# Designing a minibinder for a helix-turn-helix domain-containing protein from Streptosporangiales

Target: MKAGLSLAEIQRLPAVVDLVTAGQALGLGRTKTYALARTGDFPCRLIRVGKSYLVPTAELLSLLGLPPAGAPREPCDRPDTSAGPAAKE

Starting binder: SPEEEEEEENEAKARVIERRLRNLIRRLRRAGMFRTVREVRRFLRRLRRLLKDPRKRRIALRFMRRIERKVRHGSLMIRRTVIVIILNLEDIVN

Folding the sequences together gives this model.
């Protein structure tokens, strides 16, 4: 099993991702990720939406030393809003 | 075989940590912390050996805790990068 998301997968993430996906990008398992969020020790800023947490992808990329991803800058001229992996599940 | 699967997993974890360390080195160099860069480079060269032996994995964690103290007044990104490495090591050390 891989220890997280590949570089290509990370660069294709939408502008915000859920907590578990953010943990995967940092190489953390689900259990550790939830524990860090509960204690306020997650190494990226968390945006609370209802009972869920979202993480800005730009913060993940910056922390990992990757250039800003062009997910919102991809050449996409469709009016459809279903462009990110987070929208799928 | 179970032996081969464990080796592949350990190598994958080591590769992740190596990428994080190279990122840390780059950030430390930009901040002018060249003495710390030398220490982290030496650690990077030894990382695979330290992670192969379960007893020696704690040495890797102790080293990174020392680096954490050295960068406590550095930039937020340097401190967070060190924290991510520590978290990745803790996952291996248990």
């Amino acid at each position: 099993m891989k220890a997280g998301l590949s570089l290509a997968e990370i660069q294709r993430l939408p502008a915000v991702v859920d907590l578990v996906t953010a943990g995967q990008a940092l190489g953390l398992g689900r259990t550790k990720t939830y524990a860090l969020a509960r204690t306020g020790d997650f190494p990226c800023r968390l945006i609370r939406v209802g009972k869920s947490y979202l993480v800005p992808t730009a913060e993940l990329l910056s922390l990992l030393g990757l250039p800003p991803a062009g997910a919102p800058r991809e050449p996409c001229d469709r009016p459809d809003t279903s462009a990110g992996p987070a929208a799928k599940e | 075989s179970p032996e081969e699967e464990e080796e592949e997993e350990n190598e994958a974890k080591a590769r992740v940590i190596e990428r994080r360390l190279r990122n840390l080195i780059r950030r430390l160099r930009r901040a002018g912390m060249f003495r710390t860069v030398r220490e982290v480079r030496r650690f990077l060269r030894r990382l695979r050996r330290l992670l192969k032996d379960p007893r020696k994995r704690r040495i890797a964690l102790r080293f990174m805790r020392r680096i954490e103290r050295k960068v406590r007044h550095g930039s937020l990104m340097i401190r967070r990068t060190v924290i991510v490495i520590i978290l990745n090591l803790e996952d291996i050390v248990n």

Every structure and binding effect here is a computed prediction, not a measurement.

## R20S+R26S+M77T+V84F

What is the predicted verdict on binding? Much weaker than the parent, the best design so far, which stays. In the parent, binder R20 and R26 hydrogen-bond to target backbone, M77 lies against target S62 and L63, and V84 against target P43 and L63. The variant has no reliable pose, perhaps through lost bonds or crowding by phenylalanine.

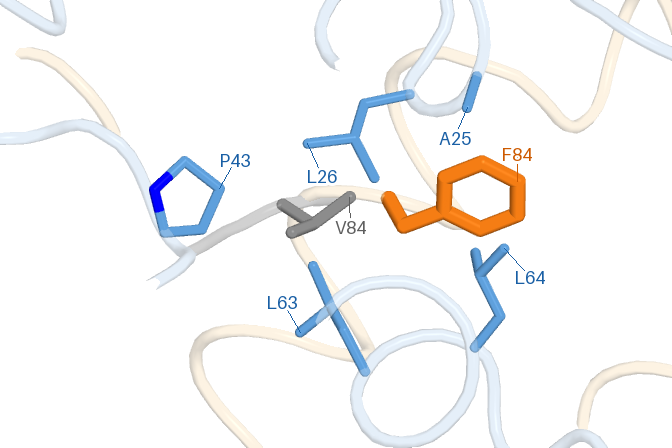
V84F near target L26, P43 and L63, with the old side chain gray, the new one orange and target residues blue. These views use one predicted model apiece and draw its polar contacts as dashes; the description keeps to bonds found in a majority of the models.

## R19L+R27V+M77L+T81I

Is predicted binding enhanced? Yes, and this variant becomes the parent. Binder I81 packs against target L63, which threonine only grazed, and V84 gains target L26. Position 77 keeps its partners, and 19 stays out of contact. The added nonpolar packing plausibly outweighs losing binder R27's bond to the target S62 backbone.

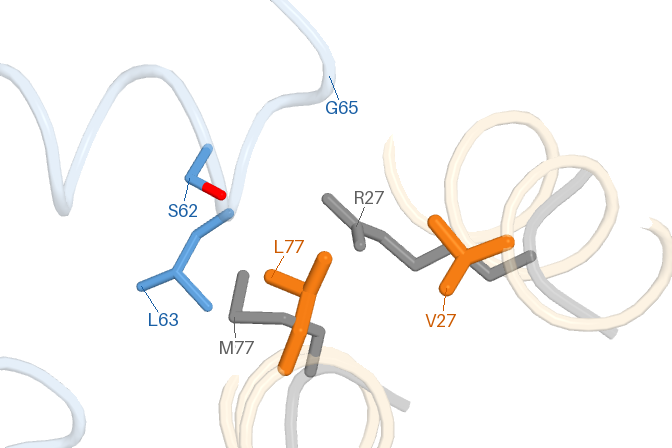
M77L and R27V with target S62, L63 and G65.

## R20L+R42N+R58M

Where does this variant land in the predictions? Far above the parent, which it succeeds. Binder position 20 trades a backbone bond to target A25 for packing on target L63 as well as L64. The pose shifts, bringing binder K13 to target G27 and V16 to target L26. Neither 42 nor 58 makes steady contact, so leucine meeting leucines is the likeliest explanation.

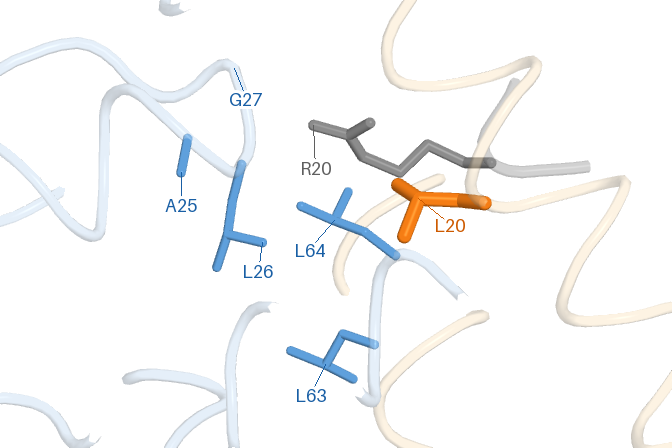
R20L near target A25, L63 and L64.

## L19M+N23H+R80F

Is complex formation predicted to be favoured? It is disfavoured, and the parent stays. Binder F80 finds nonpolar partners, including target L36 and F42, but loses arginine's salt bridge to target E59 and backbone bond to target P43. Binder H23 bonds to target G65 instead of S62, and M19 moves from target L64 to L66. In the shifted pose, binder L20, L77 and I81 leave target L63, a probable cost.

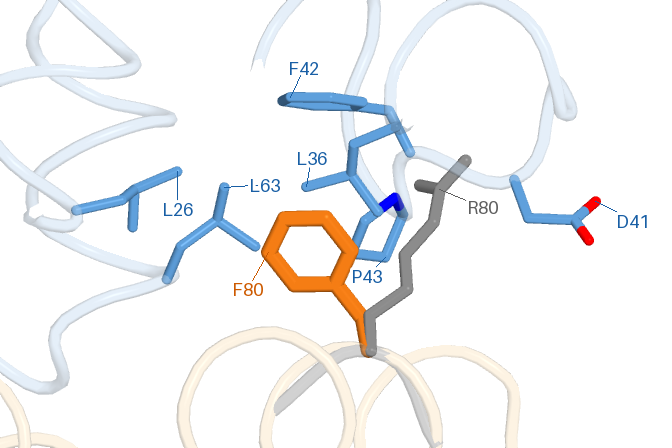
R80F with target L36, F42 and P43, the old binder laid onto the new pose.

## K13Q+R26L+L77Y+L87M

What is the expected consequence for binding? It is reduced, so the parent is kept. Binder Q13 and M87 preserve the old contacts, and Y77 adds bonds to target S62. However, position 26 loses its bond to target G65, binder R80 its bridge to target E59, and I81 its packing on target L63. These losses may outweigh the additions.

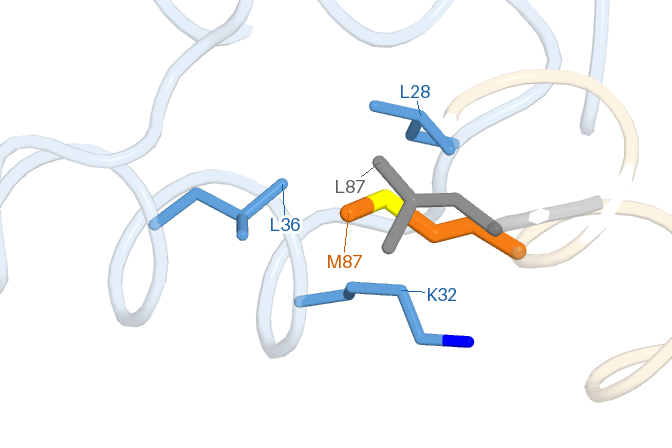
L87M with target L28, K32 and L36.

## E9Q+L19F

How does this variant stack up on predicted binding? Roughly level, leaving the parent in place. Binder position 9 swaps packing on target A3 for a backbone bond to target M1, while 19 moves from target L64 to L66. Both positions seem tolerant.

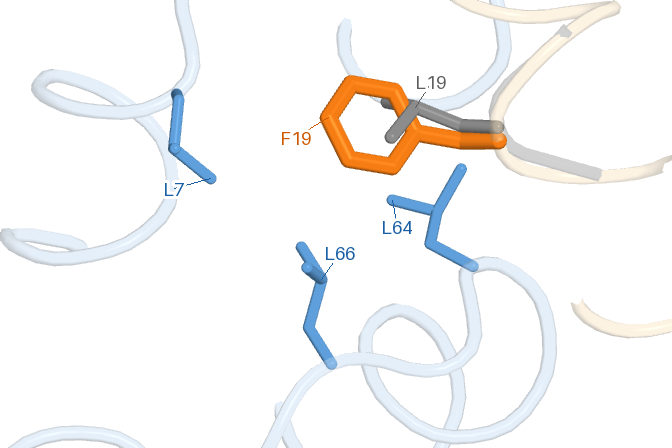
L19F with target L7, L64 and L66.

## V16L+L19R+E90R+D91E

What verdict does the modelling give? No real change, and the parent remains. Binder L16 still meets target L26, and R19 packs on target L7 and L64, bonding to the latter's backbone. Positions 90 and 91 both lose their salt bridges to target K32, so these may be dispensable or offset by R19.

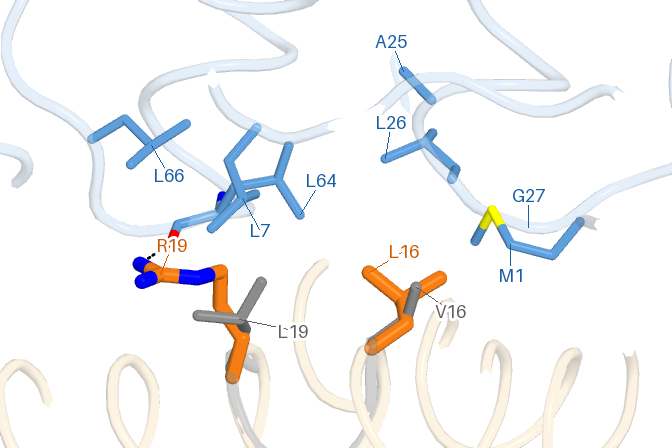
V16L and L19R with target L7, L26 and L64, the old binder laid onto the new pose.

## L20E+L77M+L87V

Do these replacements enhance computed binding? No, it is greatly diminished, with no dependable pose, and they are dropped. In the parent, binder L20 and L77 cover target L63, and L87 meets target L28 and L36. Placing a charge at 20, against target leucines, is the chief suspect, although it is not tested alone.

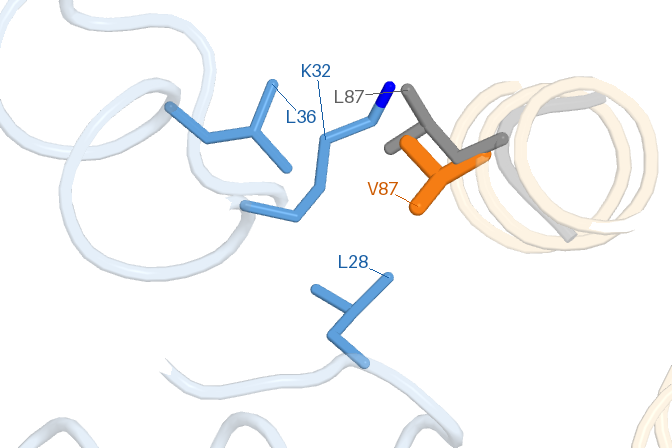
L87V with target L28, K32 and L36.

## E9T+N23Y+L87M+E90K

Where is this variant predicted to land? Far below the parent, which stays. Binder Y23 loses asparagine's backbone bonds to target S62 and L63, T9 leaves target A3, and K90 cannot pair with the like-charged target K32. Binder M87 keeps its packing, but the pose shifts and R80 loses its bonds to target P43 and E59. Disruption at 23 and 80 probably matters most.

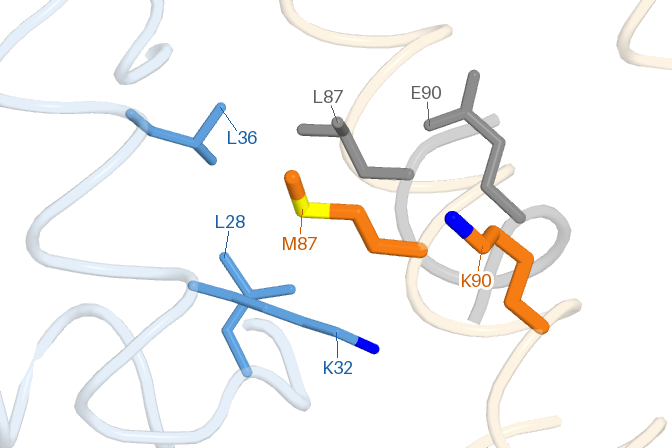
L87M and E90K with target L28, K32 and L36.

## E9L+R80Y

Does the prediction favour complex formation? It is strongly disfavoured, so the parent is retained. Binder L9 touches target A3 just as glutamate did. Binder Y80 still rests on target P43 but loses the backbone bond there and the bridge to target E59, suggesting that packing cannot stand in for arginine's polar bonds.

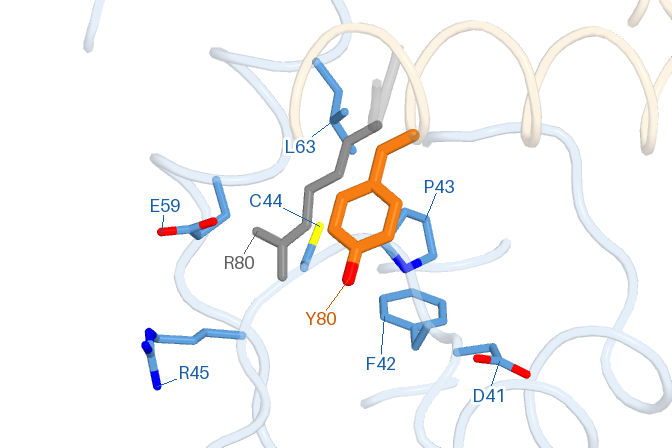
R80Y with target P43 and E59.

## A12L+K13S+V84H

What happens to modelled binding? It is sharply reduced, no trustworthy pose emerges, and the parent stays. There, binder A12 skims target A3, K13 bonds to the target G27 backbone, and V84 sits between target L26 and P43. Like phenylalanine earlier, histidine may be too bulky at 84.

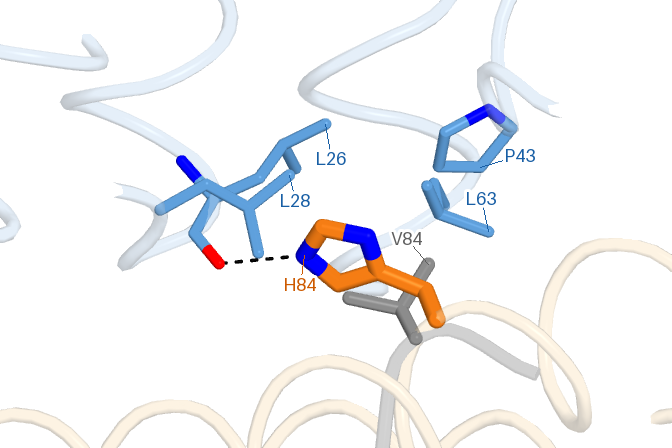
V84H with target L26, P43 and L63.

## R66F+L77M+R80P+I81N

How does predicted binding compare with the parent's? Far behind, with no credible pose, so the variant is discarded. Binder R66 had no steady contact, while L77 and I81 covered target L63. Proline removes binder R80's bonds and may distort the helix, and asparagine at 81 likely suits a leucine partner poorly.

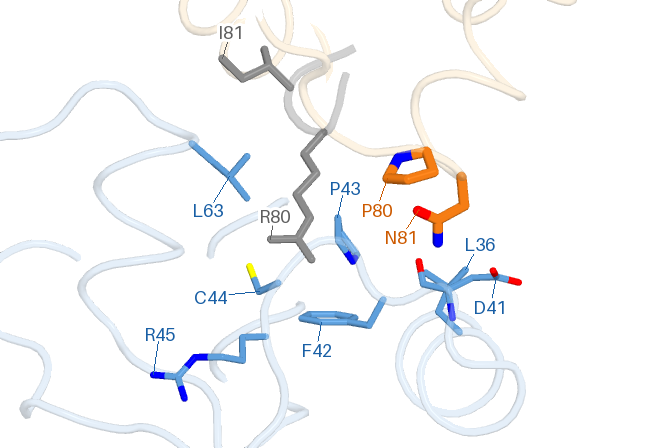
R80P and I81N near target P43 and L63, the variant laid onto the parent's pose.

## A12G+I83L

What is the computed verdict? Stronger binding, making this the new parent. Binder position 12 only brushes target A3 before and after, while 83 goes from no steady contact to grazing target D41 and P43. Such faint contacts do not explain the gain.

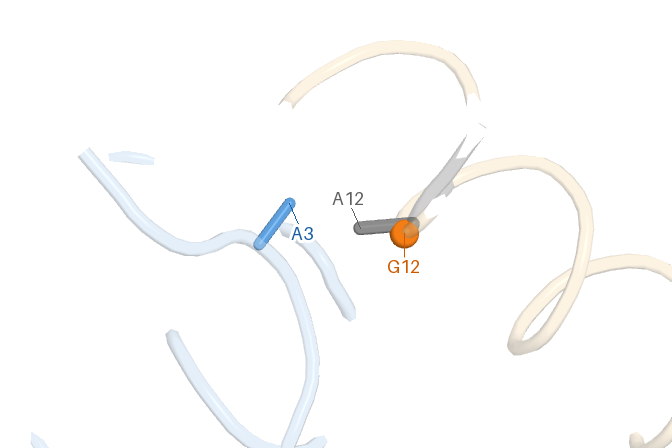
A12G beside target A3.

## L19A+I81E

Is binding expected to be enhanced? No, it is diminished, and the parent is kept. Binder A19 retains target L64 but loses L7, and E81 puts a charge against target L63. Binder N23 also loses its backbone bonds to target S62 and L63. Either replacement could be unsettling this patch.

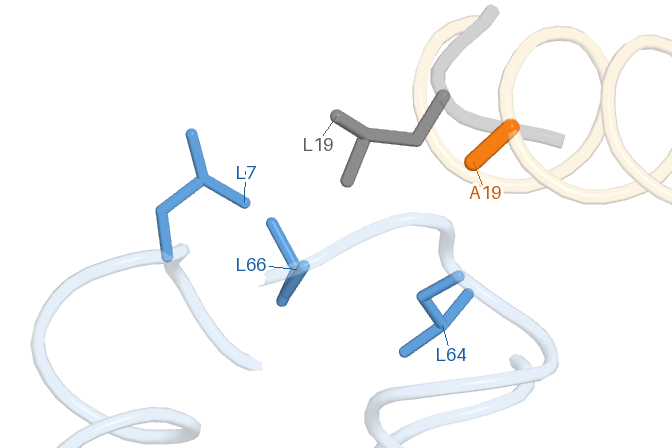
L19A with target L7, L64 and L66.

## K13M+V16I+N88F

Where does the modelling place this variant? Far below the parent, which remains, and without a reliable pose. In the parent, binder K13 and N88 bond to the backbone of target G27 and L26 respectively, while V16 packs on target L26. The new nonpolar side chains cannot make those bonds, which may explain the loss.

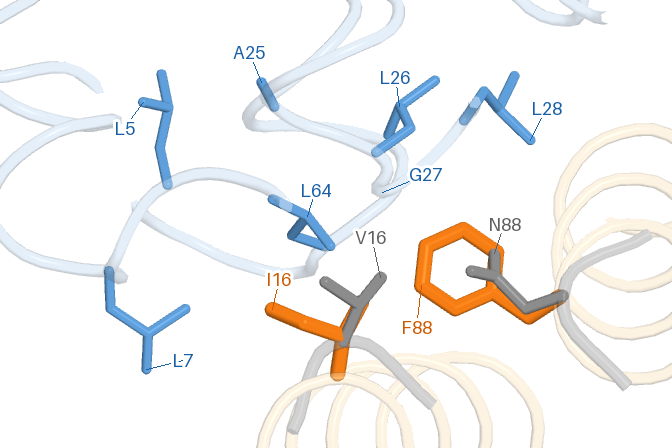
V16I and N88F with target L26, G27 and L28.

## M58R+L77M

Is complex formation predicted to be favoured or disfavoured? Neither, and the parent stays. Binder position 58 remains out of contact. Binder M77 adds target S62 to its packing on L63, while L20 and I81 slip off target L63. Methionine at 77 is thus unlikely to explain the earlier losses alone.

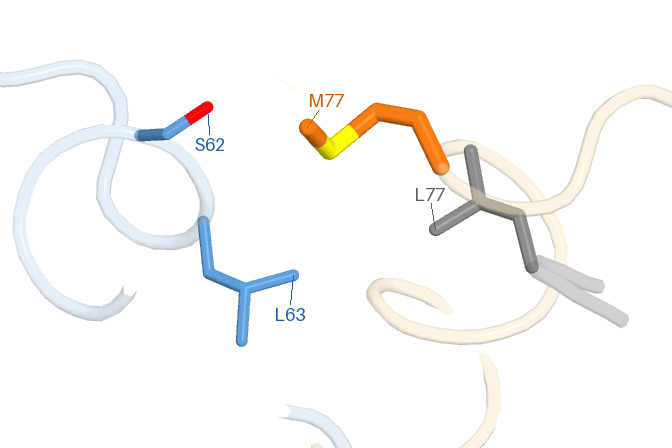
L77M with target S62 and L63.

## G12H+L19M+L87N

What is the predicted effect on binding? It is essentially unaltered, so the parent continues. Binder H12 reaches target G4, and M19 exchanges target L7 for L66 while keeping L64. Binder N87 gives up target L28 but touches target L36 and bonds to K32, suggesting that this position accepts a polar side chain.

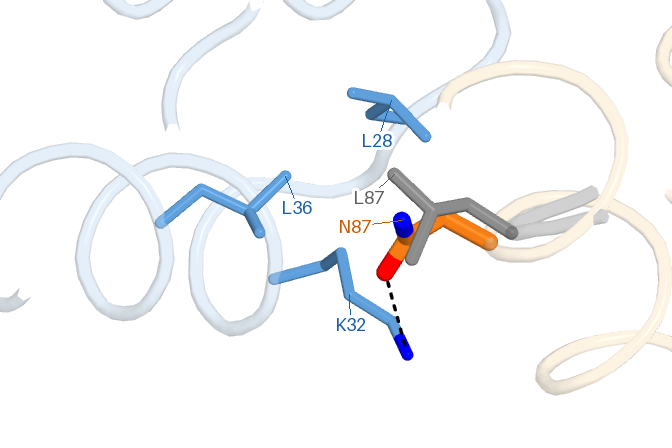
L87N with target L28, K32 and L36.

## N23R+R80E

How does this variant fare on expected binding? Far behind the parent, which is retained. Binder R23 keeps the backbone bond to target S62 but loses that to L63. Binder E80 loses the bonds to target P43 and E59, and its negative charge may repel the latter.

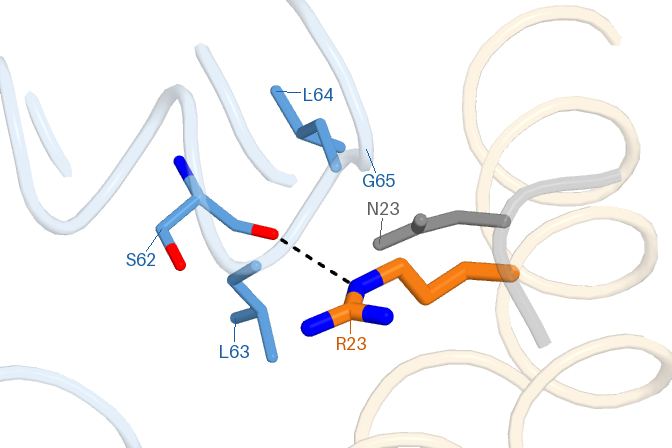
N23R with target S62, L63, L64 and G65.

## V16A+R26N+R80S

What is the verdict on modelled binding? Much weaker, so the parent stays. Binder A16 now only skims target L26, and N26 loses a faint contact with target G65. Binder S80 hardly reaches target P43 and forms no bridge to E59. Shortening the side chains at 16 and 80 probably removes too much support.

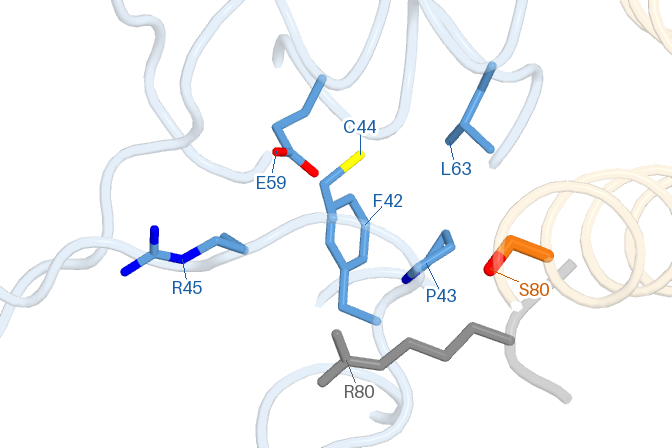
R80S with target P43, E59 and L63.

## The resulting design

The best design carries A12G+R19L+R20L+R27V+R42N+R58M+M77L+T81I+I83L. It has a confidently modelled interface and is predicted to bind far better than the starting binder.

Final binder: SPEEEEEEENEGKARVIELLLRNLIRVLRRAGMFRTVREVRNFLRRLRRLLKDPRKRMIALRFMRRIERKVRHGSLLIRRIVLVIILNLEDIVN

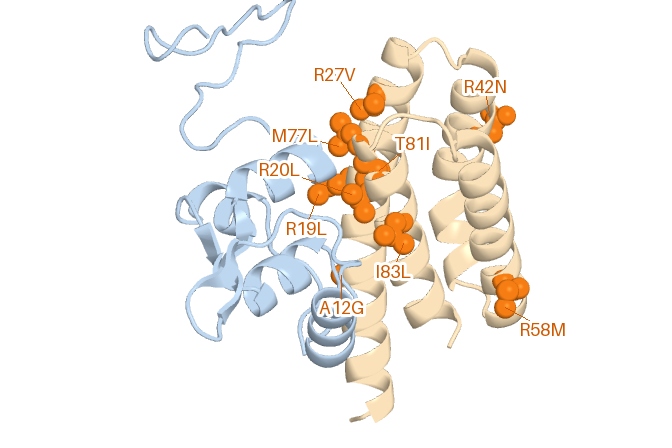
The final complex, with the target pale blue, the binder pale orange and side chains that differ from the start as orange spheres.

## What this target wants

The predictions favour nonpolar cover for target L63 and L64, supplied by binder L20, I81 and leucine or methionine at 77. Target L26 takes valine or leucine at binder position 16, and compact V84 fits between target L26 and P43.

Around this packing, they favour keeping specific polar contacts. Binder R80 bonds to the target P43 backbone and pairs with E59, and every variant replacing it falls behind. The same holds for binder N23, which bonds to the backbone of target S62 and L63. Binder K13 and N88 bond to the backbone of target G27 and L26, though the evidence for them is thinner. Binder positions 9, 12, 19, 87, 90 and 91 appear more forgiving.

The predictions argue against acidic residues at binder positions 20, 80 and 81, rings at 84, larger side chains at 23, and trading backbone hydrogen bonds at 13 and 88 for nonpolar bulk. Because replacements always come in groups, each of these preferences is an inference.